The target is a protein containing a core-binding domain, a fold best known from DNA-cutting and -joining recombinases; the stretch shown may be one domain of it.

Target sequence: MGVYKDTERGTWFVELRYKNVYGESKKKKKRGFKKQSDAKKWEVKFLNSLYSDPEITFENLYVKYHEDLKTRCKLNTLIRRESVFKNNILPYFSDIKIKNITPLMIRNWQNKMIEKKFSQSYLSILHRNLSSFLILLKILSFKRKSLLYCRKHRQ

The binder is a 66-residue miniprotein with three helices.

Starting binder sequence: EPFFSKEVEEELKKLLRELIKLLNKGSSSPNEKRIYRLVDEVFDIMEENGLSDGDLEFVIFDVLSE

The predicted pose of the binder on its target:
């Protein structure tokens, strides 16, 4: 348990060590809770949200799922998918946090792909690769919310 | 070609076709309940069959090509 009393201020704080989705050791400290119970509630909420980091970027999440696919797909399928993302998707989305991706950004990307004079067949492949990945992210977001909802109502 | 059975794949596709339609409509209170239920069913199948999030994305990609 990472909840401690700040005797100098008469408040409570949380201090935790954890690993992020990349396996990196991180430390989290949050001060200023008036009640121990408030600090404990915050700690539980933070621990439950560790795999739903709102600051995760498009590239970081892509790398996670791409590594998983290496053991499940035929080599030719994997190579084609890597080429599509590396050349035409990642340059436009890599550093963008997943939470900040908007329909406008996707439309702007589509317009840039059209300007490159790709074939309609290739434009369809680009759109399908981006769409399947974004749909996966939406489904995972609902799964995370479902887990939080079930804990709240089952207790 | 996927590394899981055809029967599991078709069961997932059935659920995903409806789930994707609901996700494309945007969120409303009645749709959200149905979305949560379908998501739970998809993940129950994935857990029962040892499927990963990457496997799920592959099936989504395949559905979108229909």
């Amino acid at each position: 348990m990472g909840v401690y009393k700040d005797t100098e201020r008469g408040t409570w704080f949380v201090e935790l060590r954890y690993k992020n989705v990349y396996g990196e050791s991180k430390k989290k400290k949050k001060r200023g809770f008036k009640k121990q119970s408030d600090a404990k509630k915050w700690e539980v909420k933070f621990l439950n949200s560790l795999y739903s980091d709102p600051e995760i970027t498009f590239e970081n999440l892509y790398v996670k799922y791409h590594e998983d696919l290496k053991t499940r797909c035929k080599l030719n399928t994997l190579i084609r998918r890597e080429s599509v993302f590396k050349n035409n998707i990642l340059p436009y989305f890599s550093d963008i946090k997943i939470k900040n991706i908007t329909p406008l950004m996707i439309r702007n990307w589509q317009n840039k792909m059209i300007e490159k004079k790709f074939s309609q067949s290739y434009l369809s492949i680009l759109h399908r690769n981006l769409s399947s990945f974004l749909i996966l992210l939406k489904i995972l977001s609902f799964k995370r919310k479902s887990l939080l909802y079930c804990r709240k109502h089952r207790q | 070609e996927p590394f899981f059975s055809k029967e599991v794949e078709e069961e997932l596709k059935k659920l995903l076709r409806e789930l994707i339609k609901l996700l494309n409509k945007g969120s409303s209170s009645p749709n959200e309940k149905r979305i949560y239920r379908l998501v739970d069913e998809v993940f129950d199948i994935m857990e029962e069959n040892g499927l990963s999030d990457g496997d799920l994305e592959f099936v989504i990609f395949d559905v979108l090509s229909e």

Everything here, structures and outcomes alike, is computed; no assay stands behind it.

The site lies mainly on two stretches of target helix. One, from Tyr65 to Arg81, offers Asp68, Leu69, Arg72 and Arg81. The other, from Arg128 to Ser146, carries a greasy strip (Ile135, Leu136, Ile139, Phe142) flanked by positive charges such as Arg128, Lys143 and Lys145. In the starting model, binder helix 1 lays Leu19, Ile20 and Leu23 along the strip, helix 2 adds Tyr36, Val39, Asp40 and Phe43, and helix 3 brings Glu57, Ile60, Phe61 and Leu64. Each trial below changes the template, meaning the best design so far.

## Trial 1: The first residue and helix 3

The changes are Glu1Gln/Phe61Gln. In the binder's opening loop, Glu1 forms a salt bridge with target Lys74. On helix 3, Phe61 lies against target Arg128, Asn129 and Ser132.

Predicted binding is unchanged, and the template stays. Gln1 still touches Lys74 but without the salt bridge, while Gln61 keeps Arg128 and Ser132 and hydrogen-bonds to Asn129. That new polar contact may offset what the ring and the charge gave.

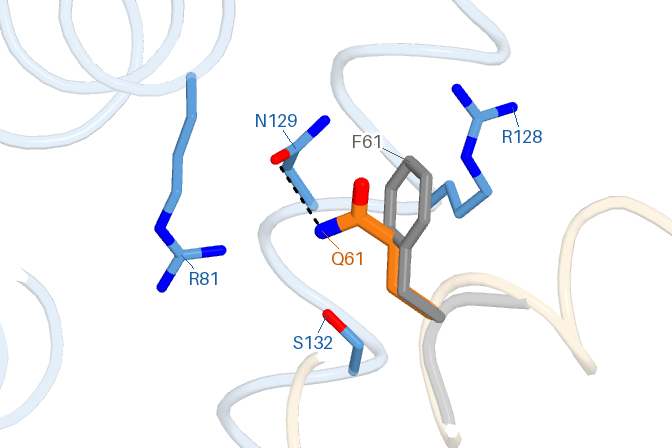
Phe61Gln in close-up, old side chain gray, new one orange, with target Arg81, Arg128, Asn129 and Ser132 in blue. These views use one predicted model apiece and draw its polar contacts as dashes; some don't hold up in repeat predictions, and the text doesn't count them.

## Trial 2: The loop and helix 3

Here the changes are Phe3Asn/Gly54Lys/Glu57Phe/Ile60Thr. Phe3 touches target Thr71, Arg72 and Cys73; the backbone of Gly54 hydrogen-bonds to Asp68. Glu57 pairs with Arg81 and also meets Ser132 and Leu136, and Ile60 rests on Ser132, Ile135 and Leu136.

The calculation predicts a large loss, so the template is kept. The model no longer settles on a placement for the binder, and new contacts cannot be read. One plausible factor is Thr60, which is smaller and more polar than the isoleucine that faced Ile135 and Leu136.

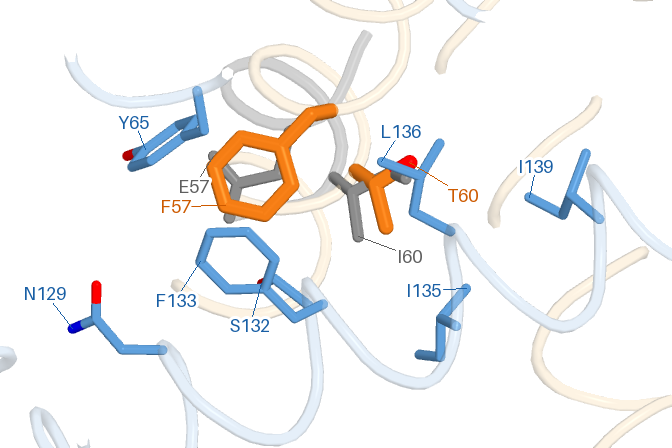
Glu57Phe and Ile60Thr, with target Tyr65, Asn129, Ser132, Phe133, Ile135, Leu136 and Ile139.

## Trial 3: Helix 2, the loop and helix 3

This trial makes Ile35Met/Tyr36Trp/Ser52Asp/Ile60Trp. On helix 2, Ile35 touches target Phe142, and Tyr36 covers Phe142, Lys145 and Ser146. Ser52, in the loop before helix 3, hydrogen-bonds to Asp68 and Arg72. Ile60 holds its place over Ile135 and Leu136.

The combination is strongly disfavored by the calculation; the template stands. Again the predicted placement is unsettled. Asp52 would put a negative charge near target Asp68, a likely source of repulsion, though the four changes cannot be separated.

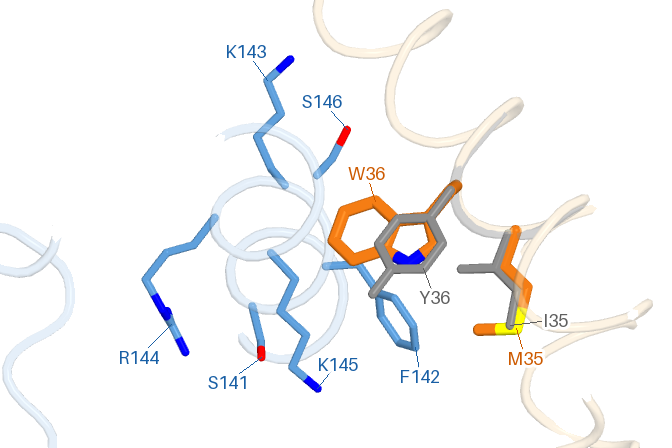
Tyr36Trp and Ile35Met, laid onto the earlier design's pose, with target Ser141, Phe142, Lys143, Arg144, Lys145 and Ser146.

## Trial 4: Four changes around helices 2 and 3

The set is Glu47Asp/Glu48Lys/Asp55Glu/Ser65Gly. Residues 47 and 48, on helix 2, have no steady target contact. Asp55, on helix 3, forms a salt bridge with target Arg72, and Ser65 touches Arg128.

A plain predicted gain follows, and all four changes enter the template. Yet the listed contacts shrink: Glu55 only grazes Leu69 and Arg72, Gly65 grazes Arg128, and Asp40 loses its salt bridge with Lys143. The backbone of Phe61 does gain a hydrogen bond to Arg128. These contacts do not explain the gain, and no single change can be credited.

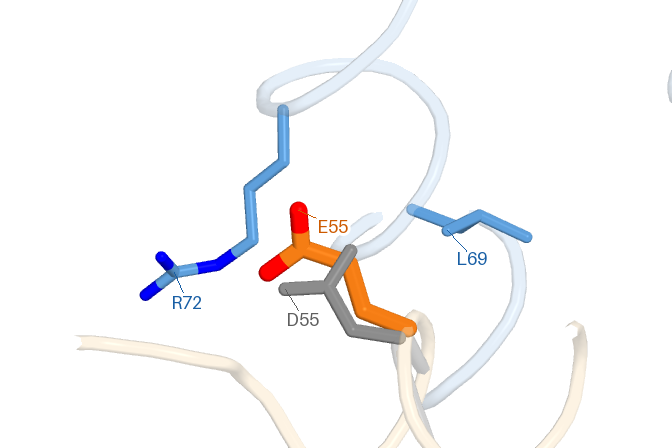
Asp55Glu, with target Leu69 and Arg72.

## Trial 5: One change or more on every helix

The changes are Leu23Thr/Tyr36Leu/Phe43Tyr/Leu64Asp. Leu23 lies on target Lys138, Ile139 and Phe142; Tyr36 on Phe142, Lys145 and Ser146; Phe43 on Ile139, Leu140 and Lys143; Leu64 on Ser131, Ser132 and Ile135.

Predicted binding is reduced, and the template is unchanged. Thr23 and Tyr43 both lose Ile139, Leu36 loses Lys145, and Asp64 gains a hydrogen bond to Ser131 while still touching Ile135. Trading greasy surface for polar groups probably costs more than the new bonds return.

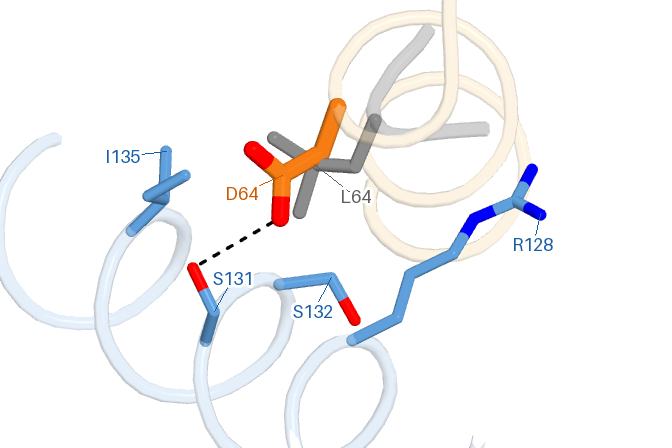
Leu64Asp, with target Arg128, Ser131, Ser132 and Ile135.

## Trial 6: Two neighbors on helix 3

Glu57Ser/Phe61Gln are the changes. Glu57 forms a salt bridge with target Arg81, hydrogen-bonds to Ser132 and touches Leu136. Phe61 packs against Arg81, Arg128, Asn129 and Ser132, and its backbone bonds to Arg128 and Ser132.

The pair is predicted to be harmful, so neither change is kept. Ser57 hydrogen-bonds to Tyr65 and Arg81, and Gln61 to Arg81, but Ser132 and Leu136 are no longer touched by either. An uncharged serine cannot replace the salt bridge, a likely part of the loss.

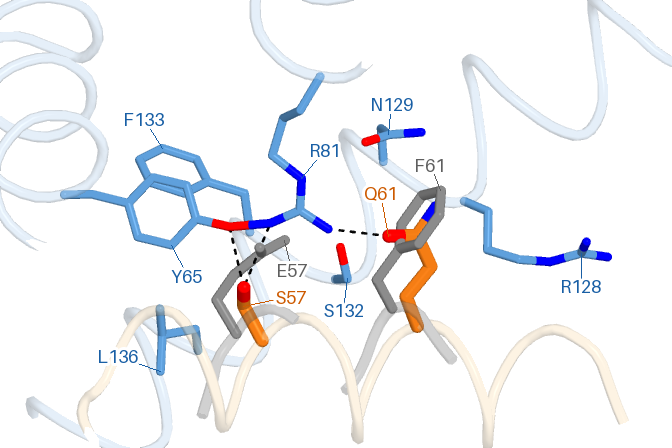
Glu57Ser and Phe61Gln, with target Tyr65, Arg81, Arg128, Asn129, Ser132, Phe133 and Leu136.

## Trial 7: Charge and size on helices 2 and 3

The trial combines Glu32Arg/Phe43Ser/Glu57Arg/Asp62Thr. Glu32 grazes target Phe142, and Asp62 grazes Arg128. Phe43 covers Ile139, Leu140 and Lys143, while Glu57 holds its salt bridge with Arg81.

The prediction is a severe loss; the template remains. No dependable placement emerges. Arg57 would bring a positive charge toward target Arg81, where the template has a negative one, and that repulsion probably contributes.

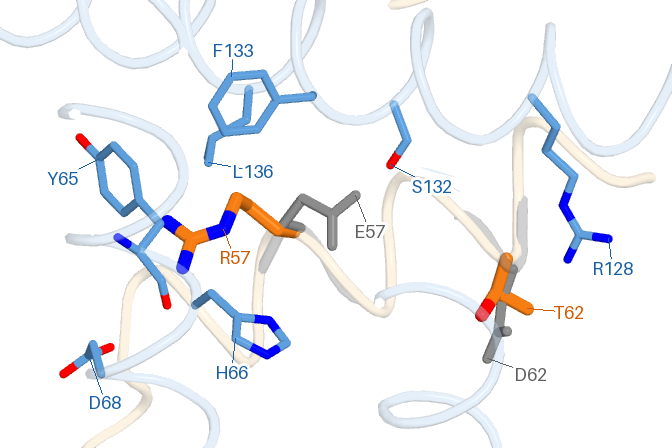
Glu57Arg and Asp62Thr, laid onto the earlier design's pose, with target Tyr65, His66, Asp68, Arg128, Ser132, Phe133 and Leu136.

## Trial 8: Two asparagines on helix 3

The changes are Ile60Asn/Phe61Asn. Ile60 sits on target Ser132, Ile135 and Leu136; its neighbor Phe61 spans Arg81, Arg128, Asn129 and Ser132.

This pair brings a large predicted loss and is dropped. The binder's position becomes uncertain in the model. Asn60 is polar where the target offers Ile135 and Leu136, a probable mismatch, though the share of each change is unknown.

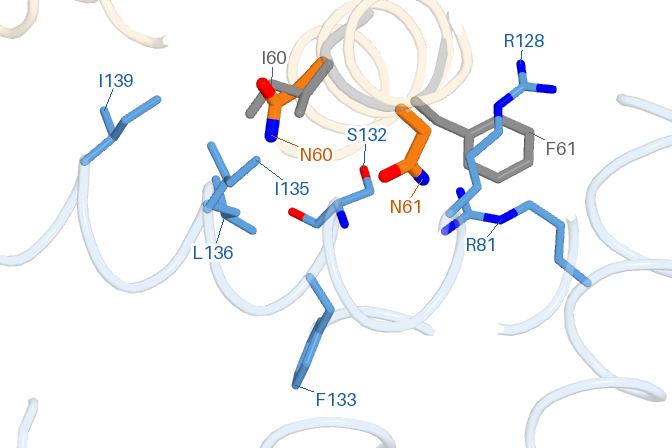
Phe61Asn and Ile60Asn, laid onto the earlier design's pose, with target Arg81, Arg128, Ser132, Phe133, Ile135, Leu136 and Ile139.

## Trial 9: Larger and flexible side chains

Now come Glu32Gln/Glu57Tyr/Phe61Met/Leu64Phe. Glu32 grazes target Phe142, Glu57 pairs with Arg81 and bonds to Ser132, Phe61 lies across Arg81 to Ser132, and Leu64 touches Ser131, Ser132 and Ile135.

The calculation disfavors this set heavily, and the template holds. Met61 and Phe64 keep their predecessors' packing partners, and Tyr57 adds Tyr65, Phe133 and hydrogen bonds to Asn129. What disappears is the salt bridge with Arg81, which may matter, but the contacts do not account for so large a drop.

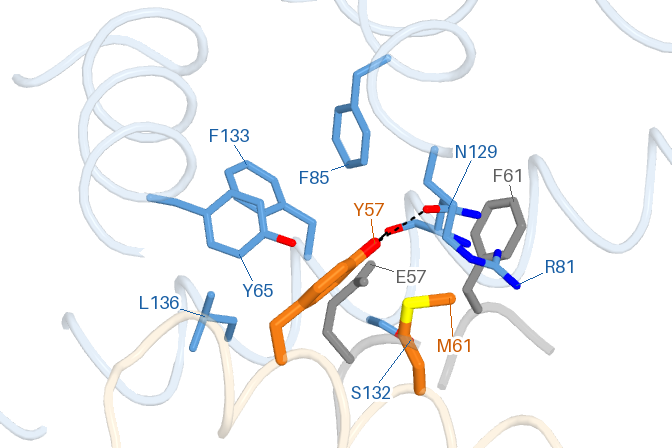
Glu57Tyr and Phe61Met, with target Tyr65, Arg81, Phe85, Asn129, Ser132, Phe133 and Leu136.

## Trial 10: Smaller residues at two positions

The changes are Glu32Gly/Leu64Ala. Glu32 barely meets target Phe142; Leu64, near the end of helix 3, packs on Ser131, Ser132 and Ile135.

Predicted binding holds level, and the template is not replaced. Gly32 has no steady contact, and Ala64 only brushes Arg128 and Ser132. Elsewhere Asp53 gains Leu140 and Glu57 gains Phe133, which may make up for the smaller side chain.

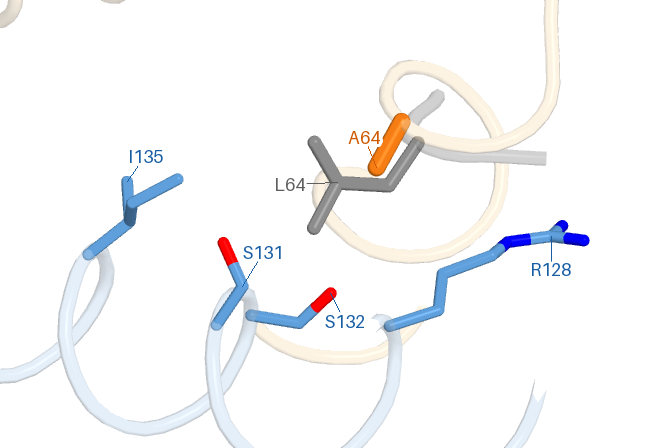
Leu64Ala, with target Arg128, Ser131, Ser132 and Ile135.

## Trial 11: Two arginines

Tyr36Arg/Leu64Arg are the changes. Tyr36 covers target Phe142, Lys145 and Ser146, and Leu64 covers Ser131, Ser132 and Ile135.

A predicted loss results, and the template carries on. Arg36 keeps Phe142 but lies close to Lys145, and Arg64 hydrogen-bonds to Ser131 while still touching Ile135. Like charges at Arg36 and Lys145 likely repel.

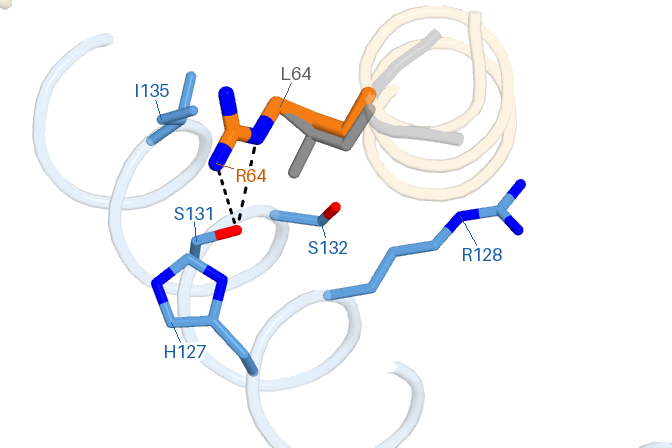
Leu64Arg, with target His127, Arg128, Ser131, Ser132 and Ile135.

## Trial 12: Two methionines on helix 3

The trial makes Ile60Met/Phe61Met. Ile60 rests on target Ser132, Ile135 and Leu136, and Phe61 on Arg81, Arg128, Asn129 and Ser132.

The double change is predicted to be harmful and is set aside. Met60 keeps Ile135 and Leu136 and adds Ile139, but Met61 loses both arginines. A flexible, non-aromatic chain may be a poorer partner for them than the phenylalanine ring.

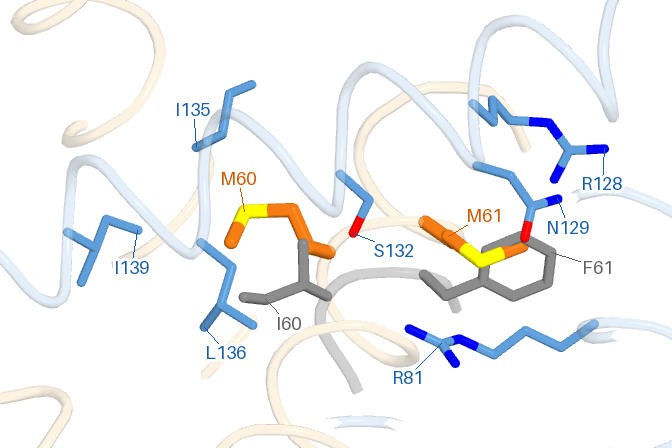
Phe61Met and Ile60Met, with target Arg81, Arg128, Asn129, Ser132, Ile135, Leu136 and Ile139.

## Trial 13: Helix 1 and residue 55

The changes are Leu19Arg/Glu55Leu. Leu19, on helix 1, lies on target Ile139. Glu55, on helix 3, lightly touches Leu69 and Arg72.

Predicted binding falls sharply, leaving the template in place. The model gives no trustworthy position for the binder. Arg19 would set a charge against greasy Ile139, a likely penalty, although Leu55 also removes a negative charge near Arg72.

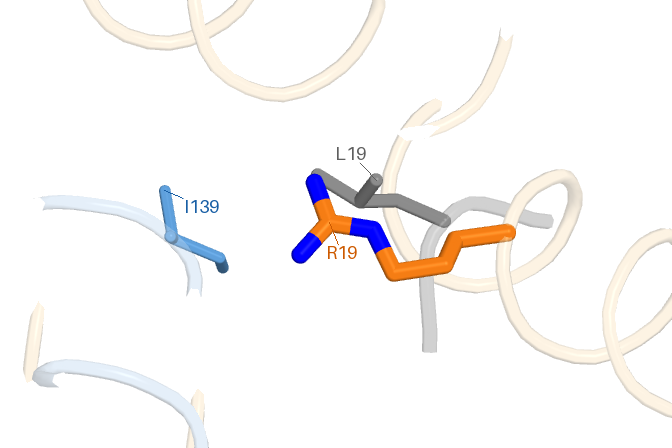
Leu19Arg, laid onto the earlier design's pose, with target Ile139.

## Trial 14: Helix 1 again, with residue 55

This time the changes are Leu23Tyr/Glu55Gly. Leu23 packs on target Lys138, Ile139 and Phe142, and Glu55 grazes Leu69 and Arg72.

The outcome is another large predicted loss, and the template survives. Once more the placement is unreliable. Tyr23 is bulkier and more polar than leucine and may not fit the same space, but Gly55 could share the blame.

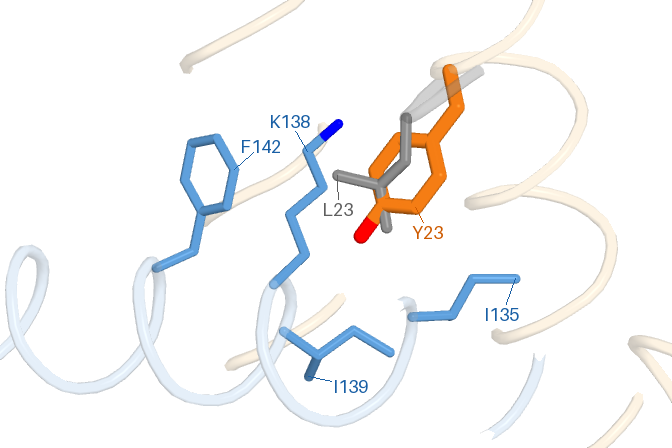
Leu23Tyr, laid onto the earlier design's pose, with target Ile135, Lys138, Ile139 and Phe142.

## Trial 15: Two aspartates on helix 3

Asp53Pro/Asp62Glu are the changes. Asp53, at the start of helix 3, packs on target Tyr65, and Asp62 grazes Arg128.

The pair is favored by the calculation, a plain gain, and both changes join the template. Pro53 still lies on Tyr65, and Glu62 still grazes Arg128. Elsewhere Val39 reaches Ile139 and Asp40 regains its salt bridge with Lys143. Those contacts may help, but neither change can be singled out.

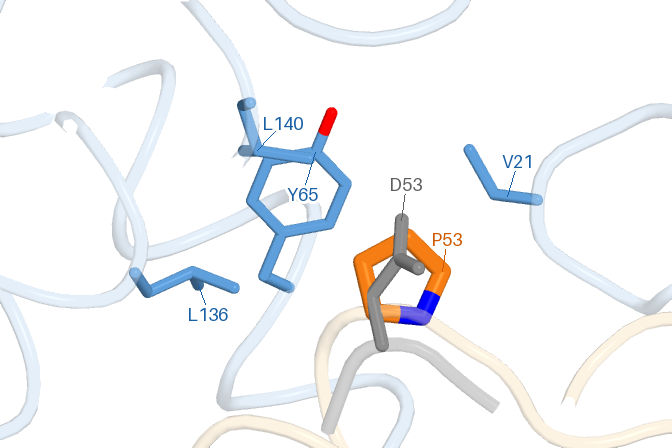
Asp53Pro, with target Val21, Tyr65, Leu136 and Leu140.

## Trial 16: Helix 2 and three helix 3 positions

The changes are Asp40Arg/Glu55Pro/Glu57Asp/Phe58Leu. Asp40 pairs with target Lys143 and hydrogen-bonds to Ser146. Glu55 pairs with Arg72, Glu57 with Arg81, and Phe58 packs on Leu69, Leu75 and Leu78.

Predicted binding is reduced, and the template is retained. Asp57 keeps its salt bridge, and Leu58 touches Leu69, Cys73 and Arg81. Arg40, however, has no steady contact, and Pro55 touches Arg72 without a charge. Losing two salt bridges is a reasonable explanation.

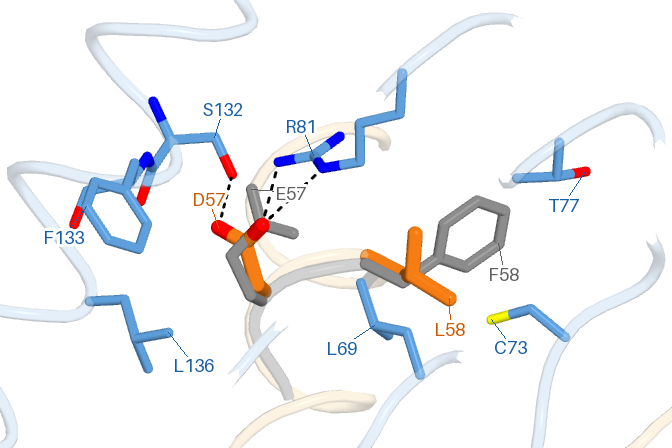
Glu57Asp and Phe58Leu, with target Leu69, Cys73, Thr77, Arg81, Ser132, Phe133 and Leu136.

## Trial 17: Two leucines

The changes are Asp40Leu/Phe61Leu. Asp40 holds target Lys143 and Ser146 from helix 2, while Phe61 packs on Arg81, Arg128, Asn129 and Ser132.

A large loss is predicted, and the template is unaltered. The modelled placement is lost. Leu40 cannot form the salt bridge with Lys143, which probably hurts, with Leu61's part unresolved.

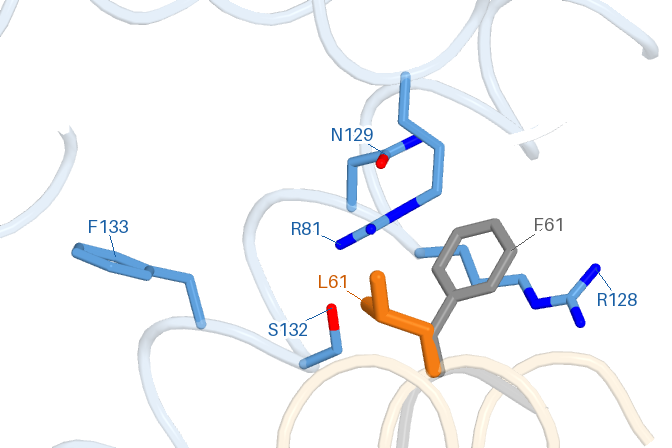
Phe61Leu, laid onto the earlier design's pose, with target Arg81, Arg128, Asn129, Ser132 and Phe133.

## The final design

The best design overall is the one from trial 15. It carries six changes from the start: Glu47Asp/Glu48Lys/Asp53Pro/Asp55Glu/Asp62Glu/Ser65Gly.

Final binder sequence: EPFFSKEVEEELKKLLRELIKLLNKGSSSPNEKRIYRLVDEVFDIMDKNGLSPGELEFVIFEVLGE

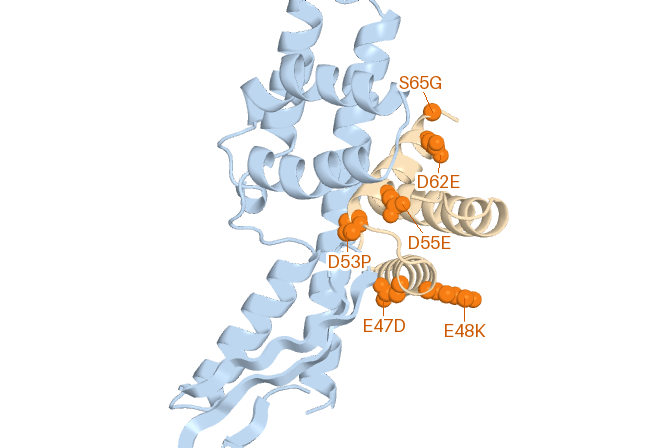
The whole final complex, target pale blue and binder pale orange, with the side chains that differ from the start as orange spheres.

## What this target wants from a binder

The predictions favor a greasy core against target Ile135, Leu136, Ile139 and Phe142. Binder Leu19, Leu23 and Ile60 supply it, and every set that altered one of them lost ground, though always alongside other changes. Ile20 and Leu56 also contribute, but were never varied. Position 64 is more forgiving: alanine, paired with Gly32, held level, while sets with aspartate, arginine or phenylalanine there did worse.

Around that core, the target's positive charges call for acidic partners: binder Asp40 for Lys143, Glu55 for Arg72 and Glu57 for Arg81. Aspartate at 57 keeps the salt bridge, but its own effect is hidden among other changes. Arginine is best avoided at 36, 40 and 57, close to the target's lysines and arginines.

At 61, phenylalanine is the safest choice; glutamine was harmless in one pair and part of a loss in another, and sets with asparagine, methionine or leucine all fell. Proline at 53, beside target Tyr65, came with a gain, as did the changes at 47, 48, 55, 62 and 65, but only in groups, so their separate worth remains open.